# Recognition of TOM20 by a helical minibinder

The target was the mitochondrial import receptor subunit TOM20 homolog from Bilateria, a receptor for the presequences of proteins bound for mitochondria. Its site was a largely helical, hydrophobic surface bordered by glutamines and glutamates.

Target sequence: MIGLPDLKDVEAVQKFFLEEVQLGEELLARGDYEKGVDHLSNAVSVCGQPQQLLQVLQQTLPHPVFQMLIQRLPAVRQRFLAGMTAQNLVEDDVE

Starting 88-residue binder: SLSLVEFQQQTIDRVAEAIEAAKSSGASEEERRLVLVRAVLLAFYLDGYLSSESSSSSSSSSESEEEIEELRKKLRKFKDLIRKFRNQ

Predicted starting complex, target first:
């Protein structure tokens, strides 16, 4: 289980986003940067304008934390894509 | 179920209040950074949501054009608040 919300359910995605932001923030405040970044990267992956968002986060986060974040994003996005495929088994695709 | 747009507006209000509290309390650099991270992520999340609504057929959902436009205006003000907070 990759712990993803139902990506078709907008309310579930928003709840997921808010929970991941809050937990990431709490973990960063405690100095648990690895787990905090895991949760923040989940939140980033459901945001729009990823290039612009990362530019702002680069200016906001300490450099080591930002580097951890950008290193985690490809794996997180891969998990989200895999989760979308599993969640979309309800209808047949034309292809 | 609950209006999704109303919940998003309330969430903006809560984070805006956190920004105002951080400004008035003389928050530490770490506290300011964390509030700003939360605010930036929320703003970009809502931008993505609103762009998705625009790129799908504009006639589809139960959300009214007026609710969406109110959310856009509120988000624009929220982004301005974030920009001012970053520049302090």
């Amino acid at each position: 289980m990759i712990g993803l919300p139902d990506l078709k359910d907008v309310e579930a995605v928003q709840k997921f986003f808010l929970e991941e932001v809050q937990l990431g923030e709490e973990l960063l405040a405690r100095g648990d940067y690895e787990k905090g970044v895991d949760h923040l990267s989940n939140a980033v992956s459901v945001c729009g304008q990823p290039q612009q968002l990362l530019q702002v986060l680069q200016q906001t986060l300490p450099h080591p934390v930002f580097q951890m974040l950008i290193q985690r994003l490809p794996a997180v996005r891969q998990r989200f894509l895999a989760g979308m495929t599993a969640q979309n088994l309800v209808e047949d695709d034309v292809e | 179920s609950l209006s999704l747009v109303e919940f998003q507006q309330q969430t903006i209000d809560r984070v805006a209040e956190a920004i105002e509290a951080a400004k008035s309390s003389g928050a530490s650099e770490e506290e300011r950074r964390l509030v700003l991270v939360r605010a930036v992520l929320l703003a970009f999340y809502l931008d993505g949501y609103l762009s998705s609504e625009s790129s799908s057929s504009s006639s589809s959902s139960s959300e009214s054009e007026e609710e969406i436009e109110e959310l856009r205006k509120k988000l624009r003000k929220f982004k301005d608040l974030i920009r001012k907070f970053r520049n302090q």

The binder's second helix supplied most of the interface, supported by the first and, marginally, the third. All structures and binding changes described here were computed predictions, not measurements. Each trial modified the best design so far, called the baseline, and substituted residues always belong to the binder.

## 1. Positions 41, 47 and 86

Phenylalanine replaced Leu41, arginine Asp47 and serine Arg86. Leu41, on helix 2, had nestled among target Phe17, Val21, Val44 and Leu53. Asp47 had grazed target Gln49, and Arg86, on helix 3, had hydrogen-bonded to target Gln59.

With these substitutions, binding was likely to be far poorer. No reliable complex emerged. A ring may have overfilled the leucine's pocket, although both charge changes could also have mattered.

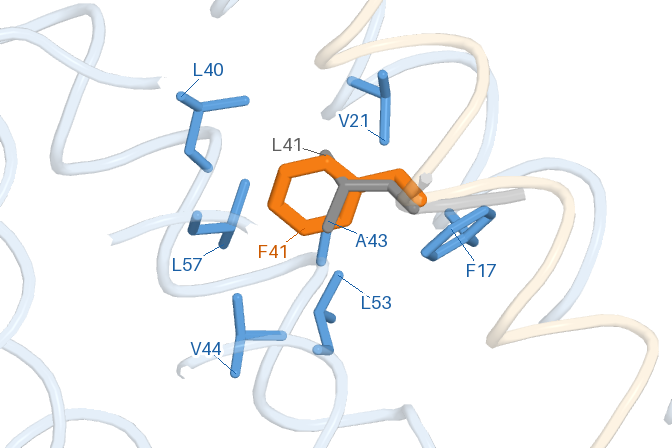
Phenylalanine in place of Leu41 near target Phe17, Val21, Val44 and Leu53, with the old side chain gray, the new orange and target residues blue. Here and below, any dashes link polar atoms that lie close in one sampled model; the text counts only contacts that most of the models share.

## 2. Position 36

This trial put phenylalanine in place of Leu36, a helix 2 residue resting against target Thr60.

Per the model, recognition probably remained intact, and the baseline stood. The ring reached target Val56 as well as Thr60, while binder Leu41 lost touch with target Val44. Gain and loss may have cancelled.

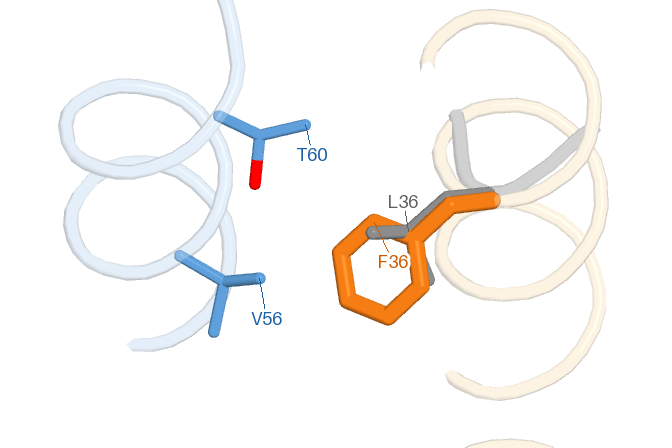
Phenylalanine in place of Leu36, beside target Val56 and Thr60.

## 3. Position 4

Valine replaced Leu4, which had lain against target Val10 and Glu11 near the start of helix 1.

The variant's predicted affinity rose above the baseline's, and it became the new baseline. Valine kept both partners, while binder Gln8 lost its packing against target Gln14 but retained its hydrogen bond. These contacts did not explain the gain.

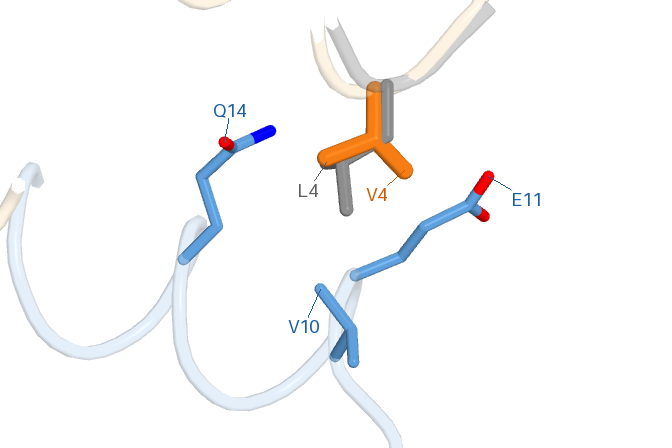
Valine in place of Leu4, with target Val10, Glu11 and Gln14.

## 4. Positions 19, 30 and 47

Methionine replaced Ile19, leucine Glu30 and glutamine Asp47. Ile19 had made no lasting target contact, Glu30 had brushed target Leu28 and Ala29, and Asp47 had grazed target Gln49.

The variant was expected to bind on par with the baseline and was not kept. The new side chains remained peripheral, presumably explaining the tolerance. Binder Val37 gained target Leu57, while binder Arg33 stopped packing against target Thr60 and Pro62.

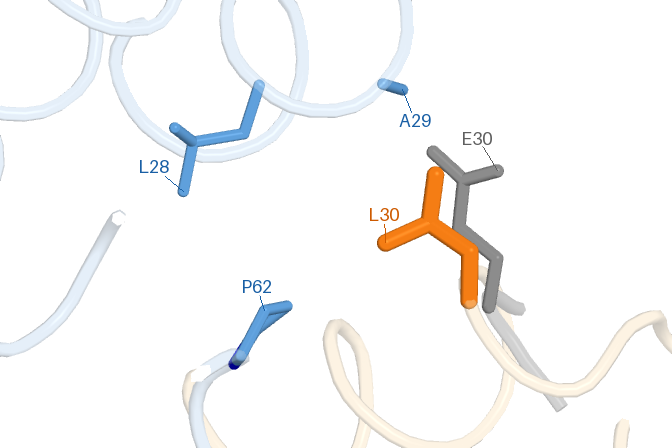
Leucine in place of Glu30, with target Leu28, Ala29 and Pro62.

## 5. Positions 36, 44 and 45

On helix 2, isoleucine replaced Leu36, tyrosine Phe44 and lysine Tyr45. Leu36 had touched target Thr60. Phe44 had sat among target Cys47, Gln49, Gln52, Leu53 and Val56, and Tyr45 against target Gln14, Phe17 and Val46.

After these substitutions, the binder was predicted to hold on far more loosely than the baseline. Its placement became uncertain. Burying a new hydroxyl and a charge was plausibly costly, since both must shed water, but neither was tested alone.

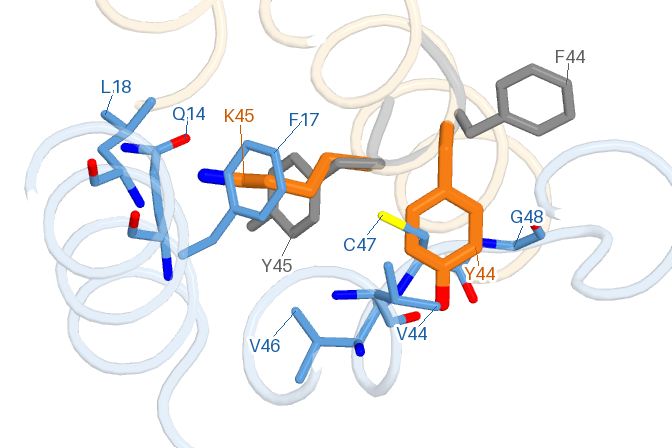
Tyrosine in place of Phe44 and lysine in place of Tyr45, overlaid on the earlier pose near target Phe17, Val46 and Cys47.

## 6. Positions 7, 38 and 45

Leucine replaced Phe7, glutamine Arg38 and glutamate Tyr45. Phe7 had covered target Gln14 and Leu18. Arg38 had lain along target Val21 and formed a salt bridge with target Glu25, while Tyr45 had met target Gln14, Phe17 and Val46.

With this set, binding was likely to be much poorer. The model found no dependable arrangement. Losing the ion pair and bringing a carboxylate to a mostly nonpolar patch were both plausible causes.

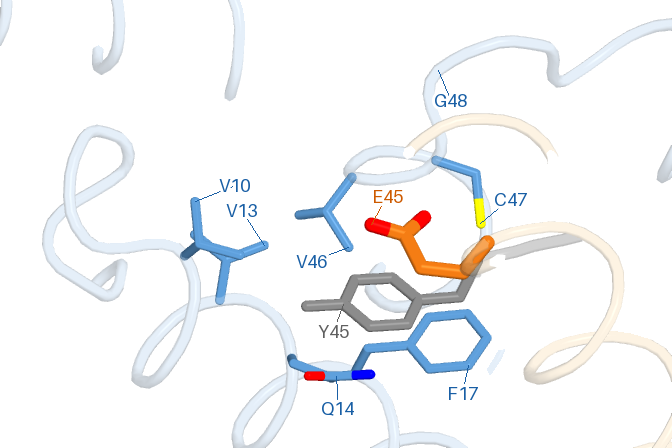
Glutamate in place of Tyr45, with target Gln14, Phe17 and Val46.

## 7. Positions 33, 45 and 49

Isoleucine replaced Arg33, and phenylalanine replaced both Tyr45 and Tyr49. Arg33 had touched target Thr60 and Pro62, hydrogen-bonding to the former's backbone. Tyr45 had met target Gln14, Phe17 and Val46, and Tyr49 target Val10.

Per the model, recognition was probably preserved, and the baseline stayed. Both rings kept their partners, with Phe45 adding target Val13, whereas Ile33 made only glancing contact. The two hydroxyls and the arginine's hydrogen bond appeared dispensable in this combination.

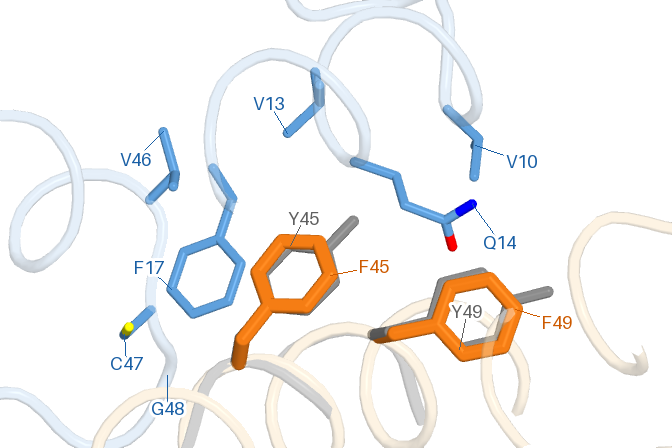
Phenylalanine in place of Tyr45 and Tyr49, with target Val10, Val13, Gln14 and Phe17.

## 8. Positions 7, 8 and 86

Threonine replaced Phe7, leucine Gln8 and methionine Arg86. Phe7 had covered target Gln14 and Leu18, while Gln8 and Arg86 had hydrogen-bonded to target Gln14 and Gln59, respectively.

The variant's computed affinity rose above the baseline's, and all three substitutions were carried forward. Binder Thr7, Leu8 and Val4 gathered around target Gln14, although position 7 no longer reached target Leu18. Met86 settled against target Val56. Nonpolar packing may have been worth more than hydrogen bonds for which water competes, but no single substitution could be credited.

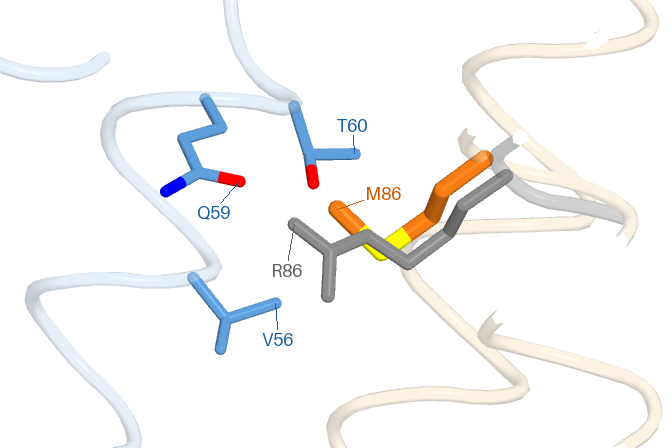
Methionine in place of Arg86, with target Val56, Gln59 and Thr60.

## 9. Positions 13, 33 and 46

Glutamate replaced Asp13, threonine Arg33 and valine Leu46. Only Arg33 had steadily engaged the target, at Thr60 and Pro62.

The variant was expected to match the baseline in binding and was set aside. Thr33 scarcely reached those partners, the other two stayed outside the interface, and binder Tyr45 gained a hydrogen bond to the backbone of target Gln14. Again, the arginine seemed replaceable.

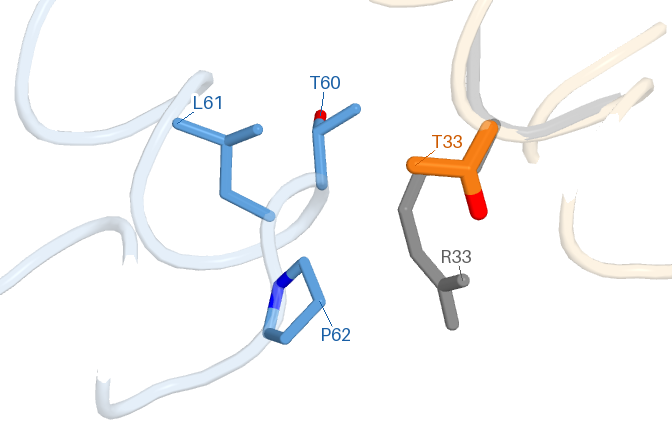
Threonine in place of Arg33, with target Thr60, Leu61 and Pro62.

## 10. Positions 30, 40 and 51

Leucine replaced Glu30, isoleucine Val40 and aspartate Ser51, all on helix 2. Glu30 had skimmed target Leu28, Val40 had touched target Val56, and Ser51 had lacked a steady partner.

Afterwards, the modelled binder held on about as tightly as the baseline, which was retained. Ile40 additionally reached target Thr60, while binder Arg33 lost its packing there and on target Pro62, perhaps an even exchange. Neither Leu30 nor Asp51 engaged the target steadily.

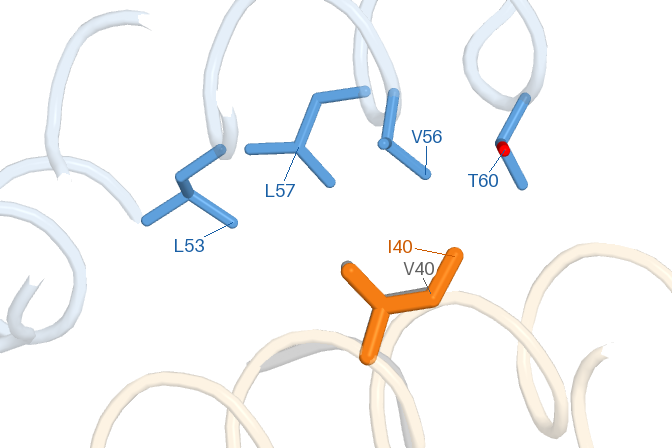
Isoleucine in place of Val40, with target Leu53, Val56, Leu57 and Thr60.

## 11. Positions 36, 44 and 48

Glutamine replaced Leu36, asparagine Phe44 and histidine Gly48. Leu36 had touched target Thr60. Phe44 had spanned the target's Cys47 loop and Leu53 helix, sharing a backbone hydrogen bond with target Gly48, which the binder's own Gly48 had lightly brushed.

With these changes, binding was likely to be far poorer. No trustworthy pose resulted. Asparagine probably could not replace the ring's broad surface, and histidine may have crowded the loop.

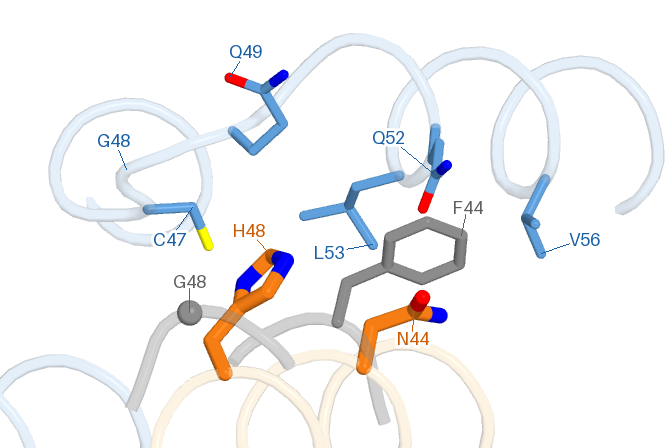
Asparagine in place of Phe44 and histidine in place of binder Gly48, with target Cys47, Gly48, Gln49 and Leu53.

## 12. Positions 8, 45 and 47

Methionine replaced Leu8, leucine Tyr45 and glutamate Asp47. Leu8 had touched target Gln14, and Tyr45 target Gln14, Phe17 and Val46. In this baseline, Asp47 had hydrogen-bonded to target Gln49.

Per the model, recognition was probably severely impaired. The binder could not be placed reliably. Given the earlier tolerance of phenylalanine, position 45 may have needed a flat ring as well as hydrophobicity, although the accompanying substitutions could have contributed.

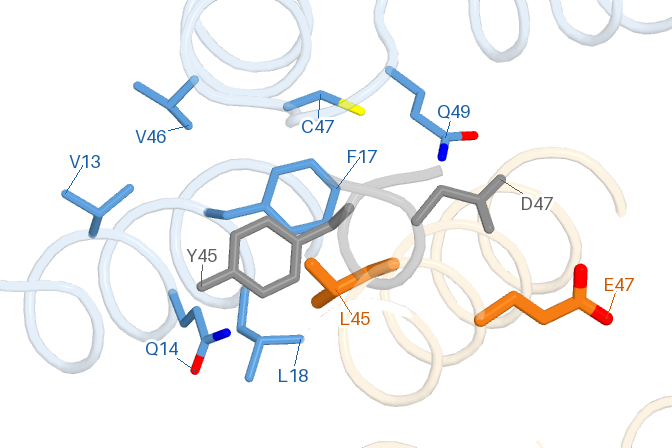
Leucine in place of Tyr45 and glutamate in place of Asp47, with target Gln14, Phe17, Val46 and Gln49.

## 13. Positions 8, 38 and 49

Glutamate replaced both Leu8 and Arg38, and isoleucine replaced Tyr49. Leu8 had contacted target Gln14, Arg38 target Val21 and Glu25, and Tyr49 target Val10.

The variant's predicted affinity sank far below the baseline's. No new contacts could be assigned with confidence. Charge reversal at position 38 probably turned attraction to target Glu25 into repulsion, though its effect was not isolated.

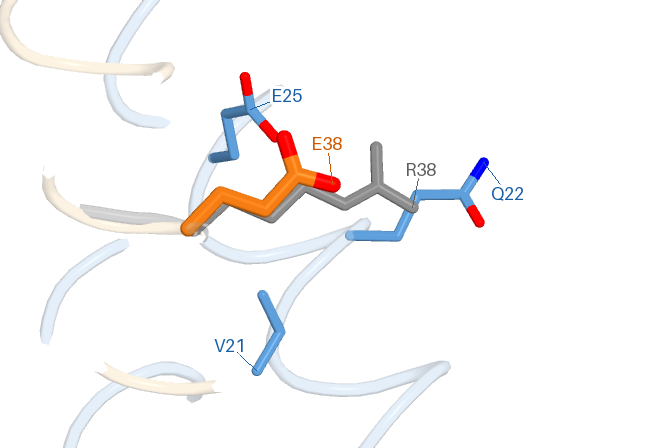
Glutamate in place of Arg38, overlaid on the earlier pose near target Val21, Gln22 and Glu25.

## 14. Position 48

This trial put methionine in place of binder Gly48, which had only just reached Gly48 in the target's loop.

The variant was expected to show much weaker binding than the baseline. This substitution alone left no convincing complex. Glycine's lack of a side chain probably let helix 2 approach the loop closely, a reading consistent with the histidine variant in trial 11.

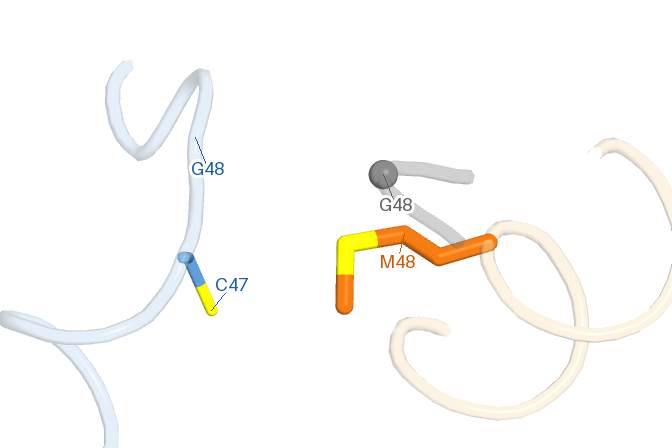
Methionine in place of binder Gly48, beside target Cys47 and Gly48.

## 15. Positions 8, 33 and 49

Isoleucine replaced Leu8, glutamine Arg33 and arginine Tyr49. Leu8 had rested on target Gln14, Arg33 on target Thr60 and Pro62, and Tyr49 on target Val10.

After these substitutions, the binder was predicted to hold on more loosely than the baseline. Ile8 added target Leu18, Gln33 kept only target Pro62, and Arg49 retained target Val10 while hydrogen-bonding to target Gln14. However, binder Val4 lost its packing on target Val10 and Gln14, as did Thr7 on the latter, suggesting that helix 1 sat less snugly.

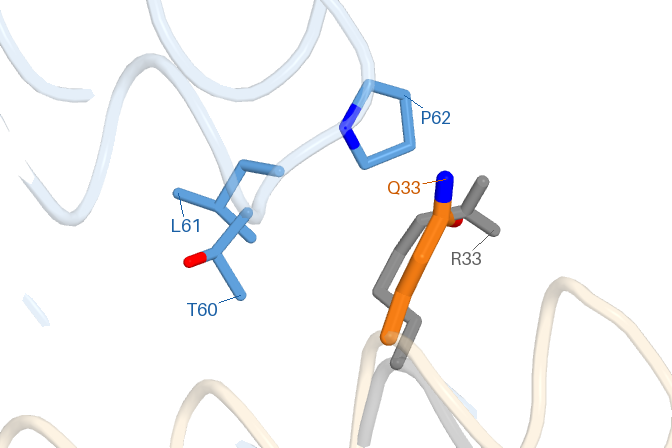
Glutamine in place of Arg33, with target Thr60, Leu61 and Pro62.

## 16. Positions 4, 33 and 41

Serine replaced Val4, phenylalanine Arg33 and valine Leu41. Val4 had contacted target Val10, Glu11 and Gln14, and Arg33 target Thr60 and Pro62. Leu41 had occupied the pocket formed by target Phe17, Val21, Val44 and Leu53.

With this combination, binding was likely to be far poorer. The bound arrangement was unresolved. Valine may have underfilled the pocket, while serine offered helix 1 less nonpolar surface.

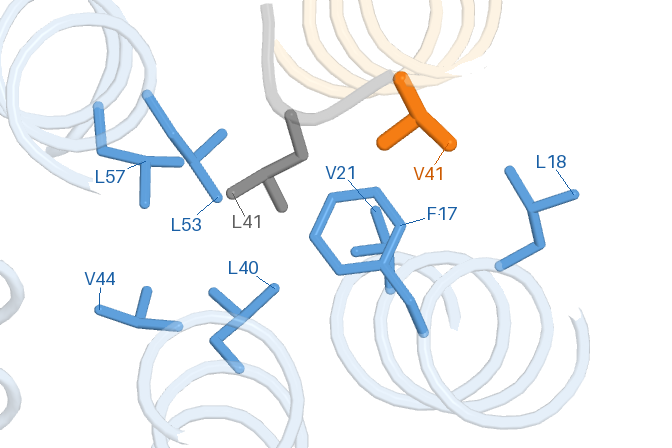
Valine in place of Leu41, with target Phe17, Val21, Val44 and Leu53.

## What the target favored

The best design came from trial 8 and was predicted to bind better than the start. It carried valine in place of Leu4, threonine in place of Phe7, leucine in place of Gln8 and methionine in place of Arg86.

Final sequence: SLSVVETLQQTIDRVAEAIEAAKSSGASEEERRLVLVRAVLLAFYLDGYLSSESSSSSSSSSESEEEIEELRKKLRKFKDLIRKFMNQ

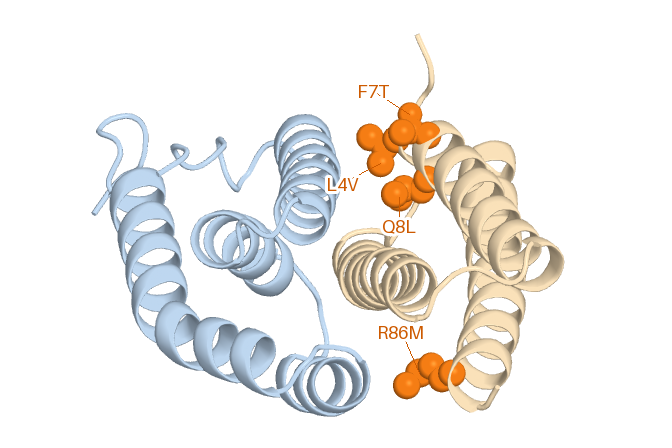
The final complex, with the target pale blue, the binder pale orange and side chains that differ from the start as orange spheres.

The predictions favored preserving the core of binder helix 2: leucine at 41 for the hydrophobic pocket, phenylalanine at 44 beside the target's loop, an aromatic ring at 45 against target Phe17, arginine at 38 opposite target Glu25, and glycine at 48. Of these, only position 48 was tested alone.

Predicted gains came from the flanking helices, with valine at 4 and, as a group, threonine at 7, leucine at 8 and methionine at 86. Position 33 tolerated varied side chains, 36 and 40 accepted larger hydrophobic ones, and 49 accepted phenylalanine. The predictions disfavored bulk at 48 and combinations that resized Leu41, made position 44 more polar, removed the ring at 45 or 49, or abolished the positive charge at 38.